The target is a bacterial VOC domain-containing protein, or possibly one domain of it, with the sequence: MQIKFSSITVIDQEQALQFYTRQLGFTKMADIPMGPYRWLTVISPEGVEGTELVLEPLGFPPSAAYQKALFDAGIPATAFITKDIQAEYKRLKEAGVVFRGEPVSMGPITAVLFEDTCGNLINLVQPPM

The starting binder is an antibody Fv with the sequence: VH: EVQLVESGGGLIQPGGSLRLSCVVSGFLLGKFVLSWIRQAPGKGLEWVSVIDFFGDISYADSVKGRFTISRDSSQNTLYLQMNSLRAEDTAVYYCARLMPGPQAWGQGTLVTVSS VL: DIQMTQSPSPLSASVGDRVTITCQASQDISNKVNWYQQKPGKAPKLLIHDASHLQAGVPSRFSGSGSGTDFTFTISSLQPEDIATYYCQQSYESIGTFGGGTKVEIK

Here is the predicted structure of the unmutated complex.
């Protein structure tokens, strides 16, 4: 048994695809029409091989309510790992990504929140070396 | 609204045990760095324990082997188990959500260790 | 543990004065210093992280500087509401050591 798919809900799948590919540097992997929406996935070139992030539509009202509740409360939907948070922060900020403050350190861990423009906050984390 | 409410403080004799609780609302425990910080009456702040995003735990040297931090996501509660209490453990104990995003602190609960 | 030596303690100043508090670390900690404000009967409040970065909503009269072992916290023009004890705290280790605190009072 393997974890192949993880998911994040997005307000608009095409907008999410543009943000996750153009801004974050992820690569589109699957794009299959499924009626009014798409089976849409991206991969990170730096990530675990064969693991895909599903950009899920908000077709189920409880999911939309949950996403909004997390966002309004300042709660990240998920975390992404980086090896160099200062370089990543600079690169993403220059690319127009909206951050909630600057990278903050607590011992060997450094983290900062960014908005994915898709209804989510993402915790960008540099773990211990 | 983010809130942290400590409870379980009180008067205890040296060598005794207490369990502090920190009931949180407005956030999910596992997504944040959580900590206990204490302040002896009329004294400065002292970091006691921390649990991070990865579940890694650290303790101040003064409490190692005697105190245990834990969390129960089903009850939205952070705990501090304090064993072998000493007079120097007398303090107001704060729980705190440290990162990511803005910090949030509880109002504290007083622990008094005295014969 | 990393020792944080804070001075002065205490400090008295007049409204409008420039207030300066210093903190020395027992080893090089890069810019990994936070500054907290604590008013009587209240939990501490983070004002500045990583030596010089103000938290959202913190007045611009507060500032911080330094790197390595020597750090400075400044209130450019002391206001009555700034009466508090101020602490530096190293964020270099998982358990962050506090300085001894500086109680700021109005003359």
């Amino acid at each position: 048994m393997q974890i192949k798919f993880s998911s994040i809900t997005v307000i608009d799948q095409e907008q999410a695809l543009q943000f996750y590919t153009r801004q974050l540097g992820f690569t589109k992997m699957a794009d299959i029409p499924m009626g009014p929406y798409r089976w849409l996935t991206v991969i990170s070139p730096e990530g675990v091989e064969g693991t895909e992030l599903v950009l899920e539509p908000l077709g189920f009202p409880p999911s939309a309510a949950y996403q909004k509740a997390l966002f309004d409360a300042g709660i990240p939907a998920t975390a992404f790992i980086t090896k160099d948070i200062q370089a990543e922060y600079k690169r993403l900020k220059e690319a127009g990504v909206v951050f909630r403050g600057e990278p903050v350190s607590m011992g060997p861990i450094t983290a900062v929140l960014f908005e994915d423009t898709c209804g989510n906050l993402i915790n960008l984390v540099q773990p211990p070396m | 609204e983010v809130q942290l409410v400590e409870s379980g403080g009180g008067l205890i004799q040296p060598g005794g045990s207490l369990r502090l609780s920190c009931v949180v609302s407005g956030f999910l425990l596992g997504k944040f760095v959580l900590s206990w910080i204490r302040q002896a009456p009329g004294k400065g702040l002292e970091w006691v324990s921390v649990i991070d995003f990865f579940g890694d735990i650290s303790y101040a040297d003064s409490v190692k082997g005697r105190f245990t931090i834990s969390r129960d996501s089903s009850q939205n509660t952070l705990y501090l188990q304090m064993n072998s209490l000493r007079a120097e453990d007398t303090a107001v104990y704060y729980c705190a959500r440290l990162m990511p995003g803005p910090q949030a602190w509880g109002q504290g609960t007083l622990v008094t260790v005295s014969s | 543990d990393i020792q944080m030596t804070q001075s002065p303690s205490p400090l008295s100043a007049s409204v409008g004065d420039r207030v300066t508090i210093t903190c020395q670390a027992s080893q090089d900690i890069s810019n990994k210093v936070n500054w907290y404000q604590q008013k009587p009967g209240k939990a501490p409040k983070l004002l500045i992280h990583d030596a010089s970065h103000l938290q959202a909503g913190v007045p611009s009269r507060f500032s911080g500087s330094g790197s390595g072992t020597d750090f400075t916290f400044t209130i450019s023009s002391l206001q009555p509401e700034d009466i508090a004890t101020y602490y530096c705290q190293q964020s270099y280790e998982s358990i962050g050591t506090f300085g001894g605190g500086t109680k700021v009072e109005i003359k």

Binder residues are marked HC (heavy chain) or LC (light chain), and numbering runs sequentially along each chain. All structures are computed, so every effect on binding is a prediction and not a measurement.

The site is a largely hydrophobic surface of strands and loops. HC CDR1 lies against target Ile75 and Pro76, HC CDR2 covers the area around Ile109 and Val125, and HC CDR3 meets Val104, Ala111, Leu113 and Asn123. The LC forms hydrogen bonds along a more polar stretch, at target Glu102, Ser105 and Gly107. Each trial modifies the incumbent, the best design so far, and is compared with it.

In the first trial, HC P100L sharply decreases predicted affinity. HC Pro100 rests against target Leu113 and Asn123, whereas the leucine variant cannot be placed on the target with confidence. Since leucine is also nonpolar, the position probably depends on the compact shape of proline or its restraint of the CDR3 backbone.

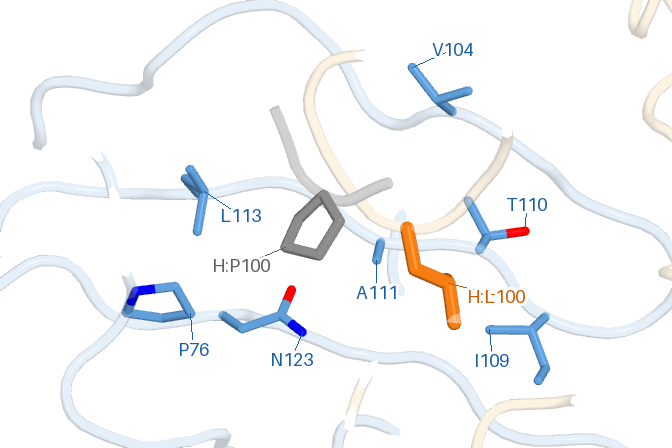
HC P100L overlaid on the earlier pose, with the old side chain gray, the new one orange and target residues, including Leu113 and Asn123, blue. Each close-up shows one of several predicted models, with close polar atoms joined by dashes; the discussion ignores those that don't recur across predictions.

The HC M99Q variant's modelled grip is far looser than the incumbent's. Methionine lies against target Val104 and Ala111, while glutamine meets Met106 instead. LC His49 and LC Asp50 gain hydrogen bonds to the target's Pro103 backbone and Ser105, respectively, but these apparently cannot offset putting a polar amide in a hydrophobic spot.

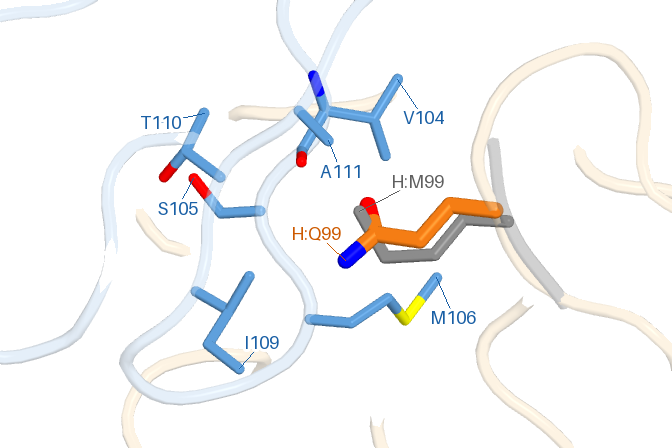
HC M99Q beside target Val104, Met106 and Ala111.

HC F54N/LC S94A is a large predicted regression. HC Phe54 spans target Ile81, Ile109, Val125, Pro127 and Pro128, whereas LC Ser94 only grazes Met106 to Pro108. The variant has no reliable pose. Loss of the aromatic ring is the likelier cause, although the substitutions are not tested separately.

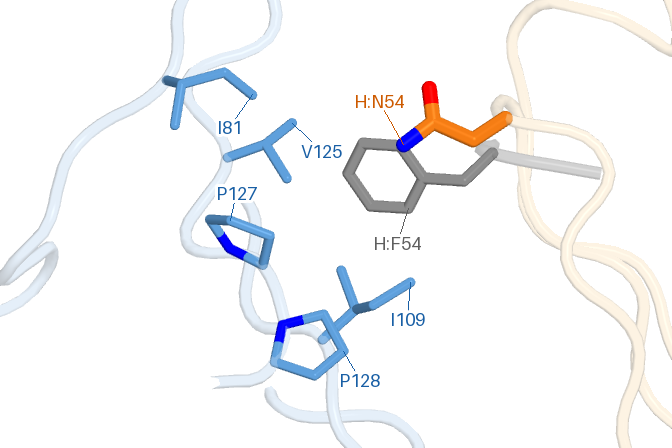
HC F54N among target Ile81, Ile109, Val125, Pro127 and Pro128.

Checked in silico, HC P100G looks like a severe downgrade. Glycine removes the ring that meets target Leu113 and Asn123, and no convincing complex emerges. With a larger and a smaller residue both faring badly, the particular geometry of proline seems to matter.

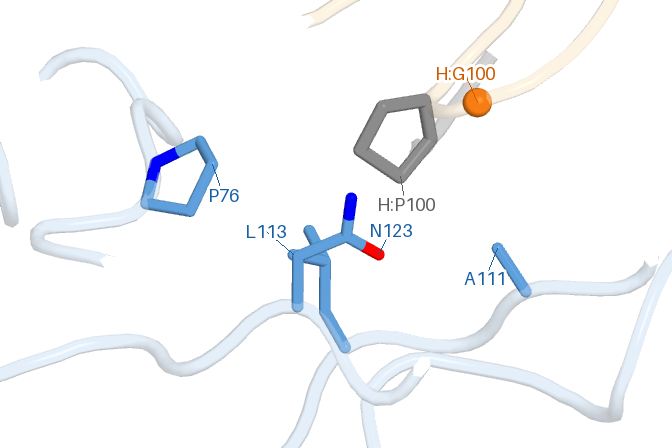
HC P100G overlaid on the earlier pose near target Leu113 and Asn123.

HC P100D/LC Y92H greatly destabilizes the modelled complex, leaving its arrangement uncertain. Aspartate would bring a charge to where proline touches target Leu113, while LC Tyr92 has only marginal contact with Gly107 and Pro108 to lose. Removing proline could suffice to explain the result, though the histidine may contribute.

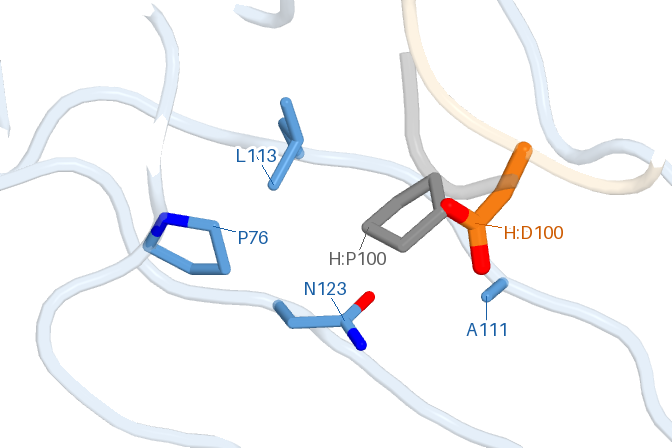
HC P100D on the earlier pose, with target Ala111, Leu113 and Asn123.

On the next prediction, HC L28I would make binding stronger. Leucine at this CDR1 position merely brushes target Tyr66, Leu70 and Ile75, but isoleucine settles against Ile75. Branching closer to the backbone plausibly presents the same hydrophobic bulk at a better angle. This variant becomes the incumbent.

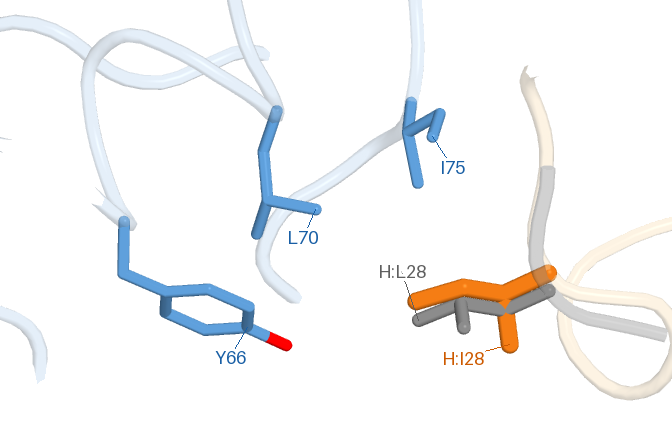
HC L28I beside target Tyr66, Leu70 and Ile75.

The computed affinity of the HC I28W/HC F32L/LC H49L variant falls steeply. In the incumbent, HC Ile28 contacts target Ile75, HC Phe32 covers Ile75 and Pro76, and the framework residue LC His49 meets Glu102 and Val104. No dependable pose survives. Crowding by tryptophan or the loss of either ring could be responsible.

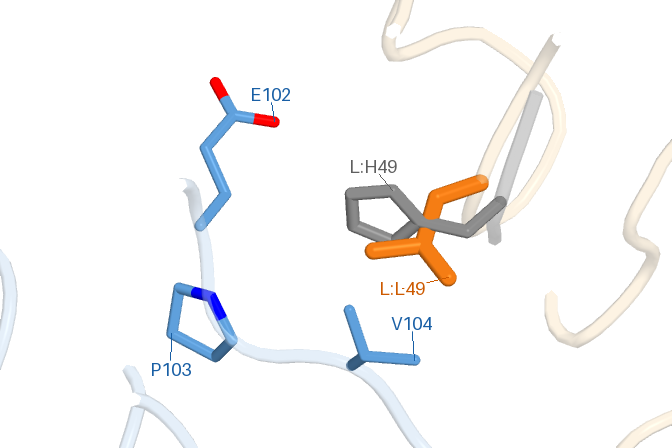
LC H49L overlaid on the earlier pose near target Glu102, Pro103 and Val104.

With HC F53M/LC S52T, the predicted grip is tighter than before. Methionine keeps the phenylalanine's contact with target Ile109 but gives up Val125, and LC position 52 makes no persistent contact as serine or threonine. Nearby, LC Asp50 gains hydrogen bonds to the backbone and side chain of target Ser105. These may explain the gain, but neither substitution can be credited alone. Both are carried forward.

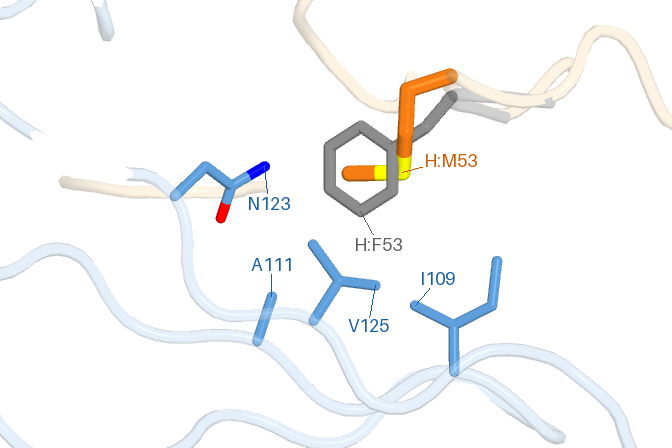
HC F53M beside target Ile109, Ala111 and Val125.

HC V33F/LC S91N is computed to fall far behind the incumbent. Phenylalanine turns a glancing contact with target Met106 into a firm one, and asparagine keeps the backbone hydrogen bond to Gly107 while adding one to the Ser105 backbone. HC Met99 also reaches target Ile109, but HC Trp47 loses Met106. These contacts do not readily explain so large a decline.

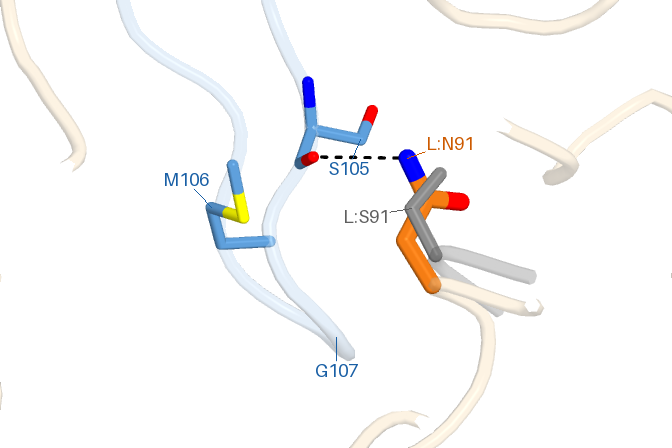
LC S91N beside target Ser105, Met106 and Gly107.

In silico, HC F54K/HC L98T/LC S91D appears to be a major downgrade. The incumbent uses HC Phe54 on the patch around target Ile81, HC Leu98 on Met106, and the LC Ser91 backbone on Gly107. The variant cannot be positioned reliably, perhaps because charged and polar groups are costly to bury against such nonpolar surroundings.

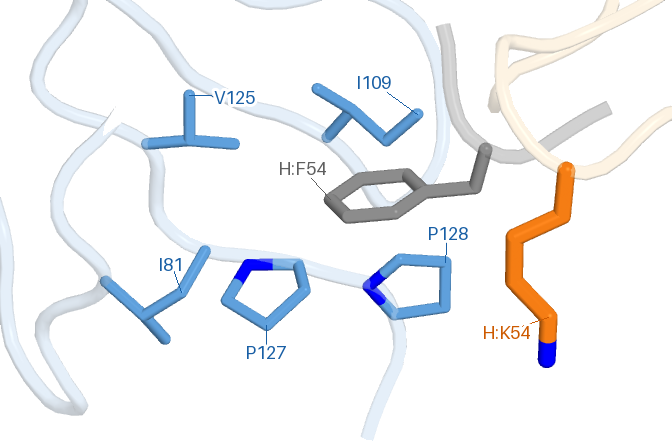
HC F54K on the earlier pose, with target Ile81, Ile109 and Val125.

HC G26D/HC M53F/LC H53K stabilizes the predicted complex. LC Lys53 retains the histidine's contact with target Glu102 and adds a salt bridge, while the restored HC Phe53 regains Val125 alongside Ile109. HC Asp26, like the glycine before it, scarcely reaches target Ala73 and Ile75. Charge pairing and broader hydrophobic coverage are both plausible contributors, and all three substitutions enter the incumbent.

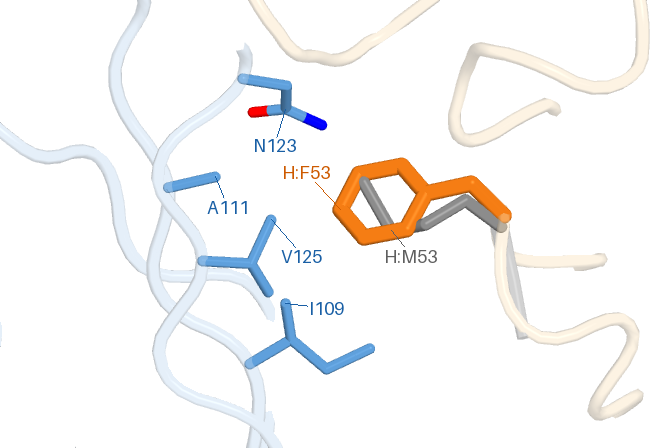
HC M53F beside target Ile109, Ala111 and Val125.

HC L98H would, by prediction, make binding much weaker. Leucine rests on target Met106, whereas histidine finds no lasting contact. The binder also shifts, so that HC Ile28 and HC Lys31 lose target Ile75 and HC Met99 loses Thr110. An aliphatic side chain here may therefore help to seat both CDR3 and CDR1.

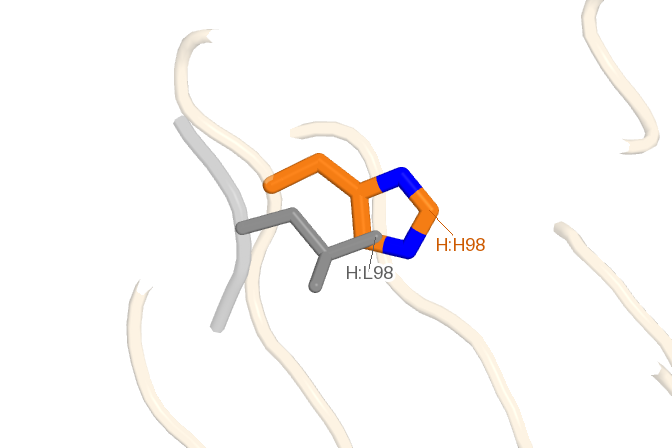
HC L98H, with the old binder overlaid on the new pose and no target residue near enough to draw.

Predicted affinity drops markedly for HC F54G/HC P100Q/LC Y92F, which yields no trustworthy pose. The variant removes both the aromatic cover of target Ile81, Ile109, Val125 and Pro127 and the proline against Leu113 and Asn123. Those losses probably outweigh removing the hydroxyl from the peripheral LC Tyr92.

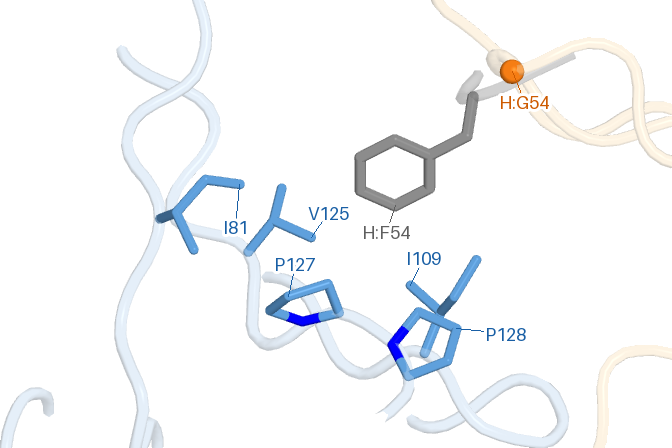
HC F54G overlaid on the earlier pose near target Ile81, Ile109, Val125 and Pro127.

The LC H49Y variant holds the target more loosely in the model. Histidine touches target Glu102 and Val104, but tyrosine keeps only Val104, and the adjacent LC Asp50 loses its hydrogen bond to the Ser105 backbone. The larger ring seems to disturb this polar edge of the interface.

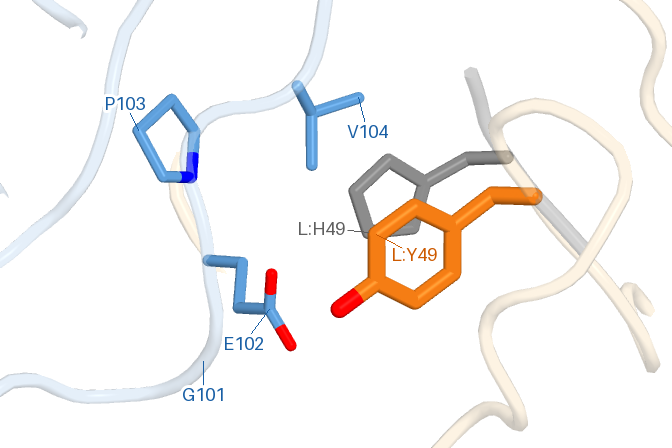
LC H49Y beside target Glu102, Pro103 and Val104.

HC P100F/HC G101P/LC S91N marks a steep computed regression. It replaces the proline against target Leu113 and Asn123, a glycine that skims Leu113, and the serine bonded to the Gly107 backbone. Moving proline along by one position may distort HC CDR3, although without a credible pose this remains conjecture.

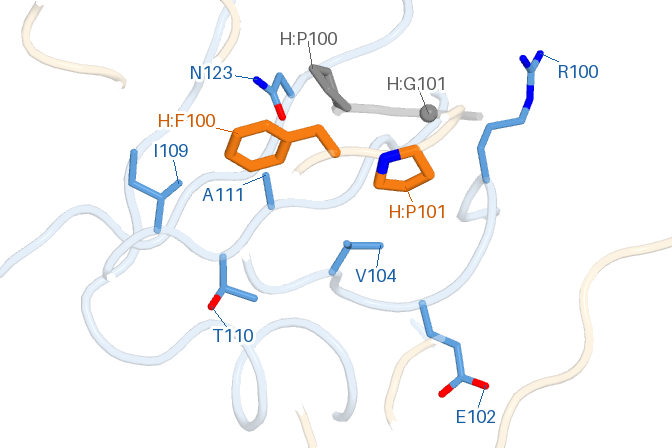
HC P100F/HC G101P on the earlier pose, with target Val104, Ala111 and Asn123.

Assessed computationally, HC F53R/HC G101N/LC Y92R looks like a much poorer binder, with no well-defined placement. One arginine puts a charge where HC Phe53 covers target Ile109 and Val125, and the other replaces a tyrosine at the fringe of Gly107 and Pro108. Asparagine may also restrict the backbone at HC position 101. These effects cannot be separated.

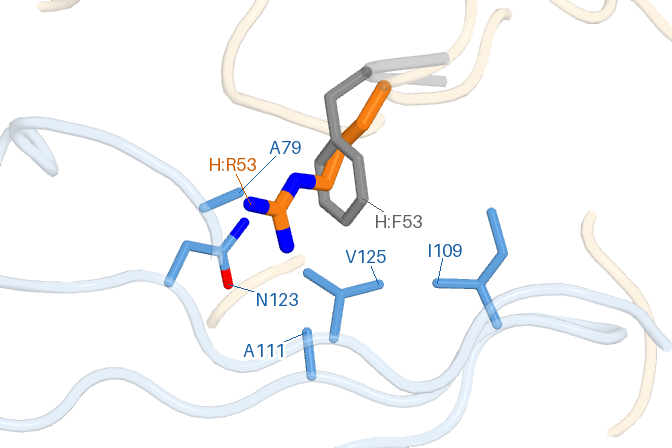
HC F53R overlaid on the earlier pose near target Ile109, Ala111 and Val125.

The best design overall carries HC G26D/HC L28I/LC S52T/LC H53K. It has a confidently modelled interface and is predicted to bind far better than the starting Fv. Its sequence is: VH: EVQLVESGGGLIQPGGSLRLSCVVSDFILGKFVLSWIRQAPGKGLEWVSVIDFFGDISYADSVKGRFTISRDSSQNTLYLQMNSLRAEDTAVYYCARLMPGPQAWGQGTLVTVSS VL: DIQMTQSPSPLSASVGDRVTITCQASQDISNKVNWYQQKPGKAPKLLIHDATKLQAGVPSRFSGSGSGTDFTFTISSLQPEDIATYYCQQSYESIGTFGGGTKVEIK

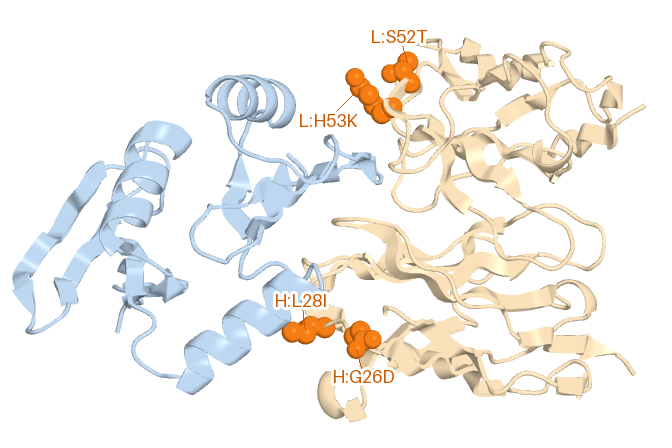
The final complex, with the target pale blue, the binder pale orange and side chains that differ from the start as orange spheres.

The predictions favor a binder with a hydrophobic HC face and a polar LC edge. In HC CDR3, single substitutions support Leu98 against target Met106, Met99 against Val104 and Ala111, and Pro100 against Leu113 and Asn123. In HC CDR1, isoleucine is preferred to leucine at position 28, joining HC Phe27, Lys31 and Phe32 around target Ile75. Combined substitutions suggest, less directly, an aromatic residue at HC position 54 and a nonpolar one, phenylalanine or methionine, at HC position 53, both over target Ile109.

On the LC, the favored arrangement has His49 against target Glu102 and Val104, Lys53 paired with Glu102, Lys32 and Asp50 hydrogen-bonded to Ser105, and the Ser91 backbone bonded to Gly107. The predictions argue against replacing HC Pro100, putting tyrosine at LC position 49, or introducing polar or charged side chains at the hydrophobic HC contacts, even where new hydrogen bonds appear in exchange.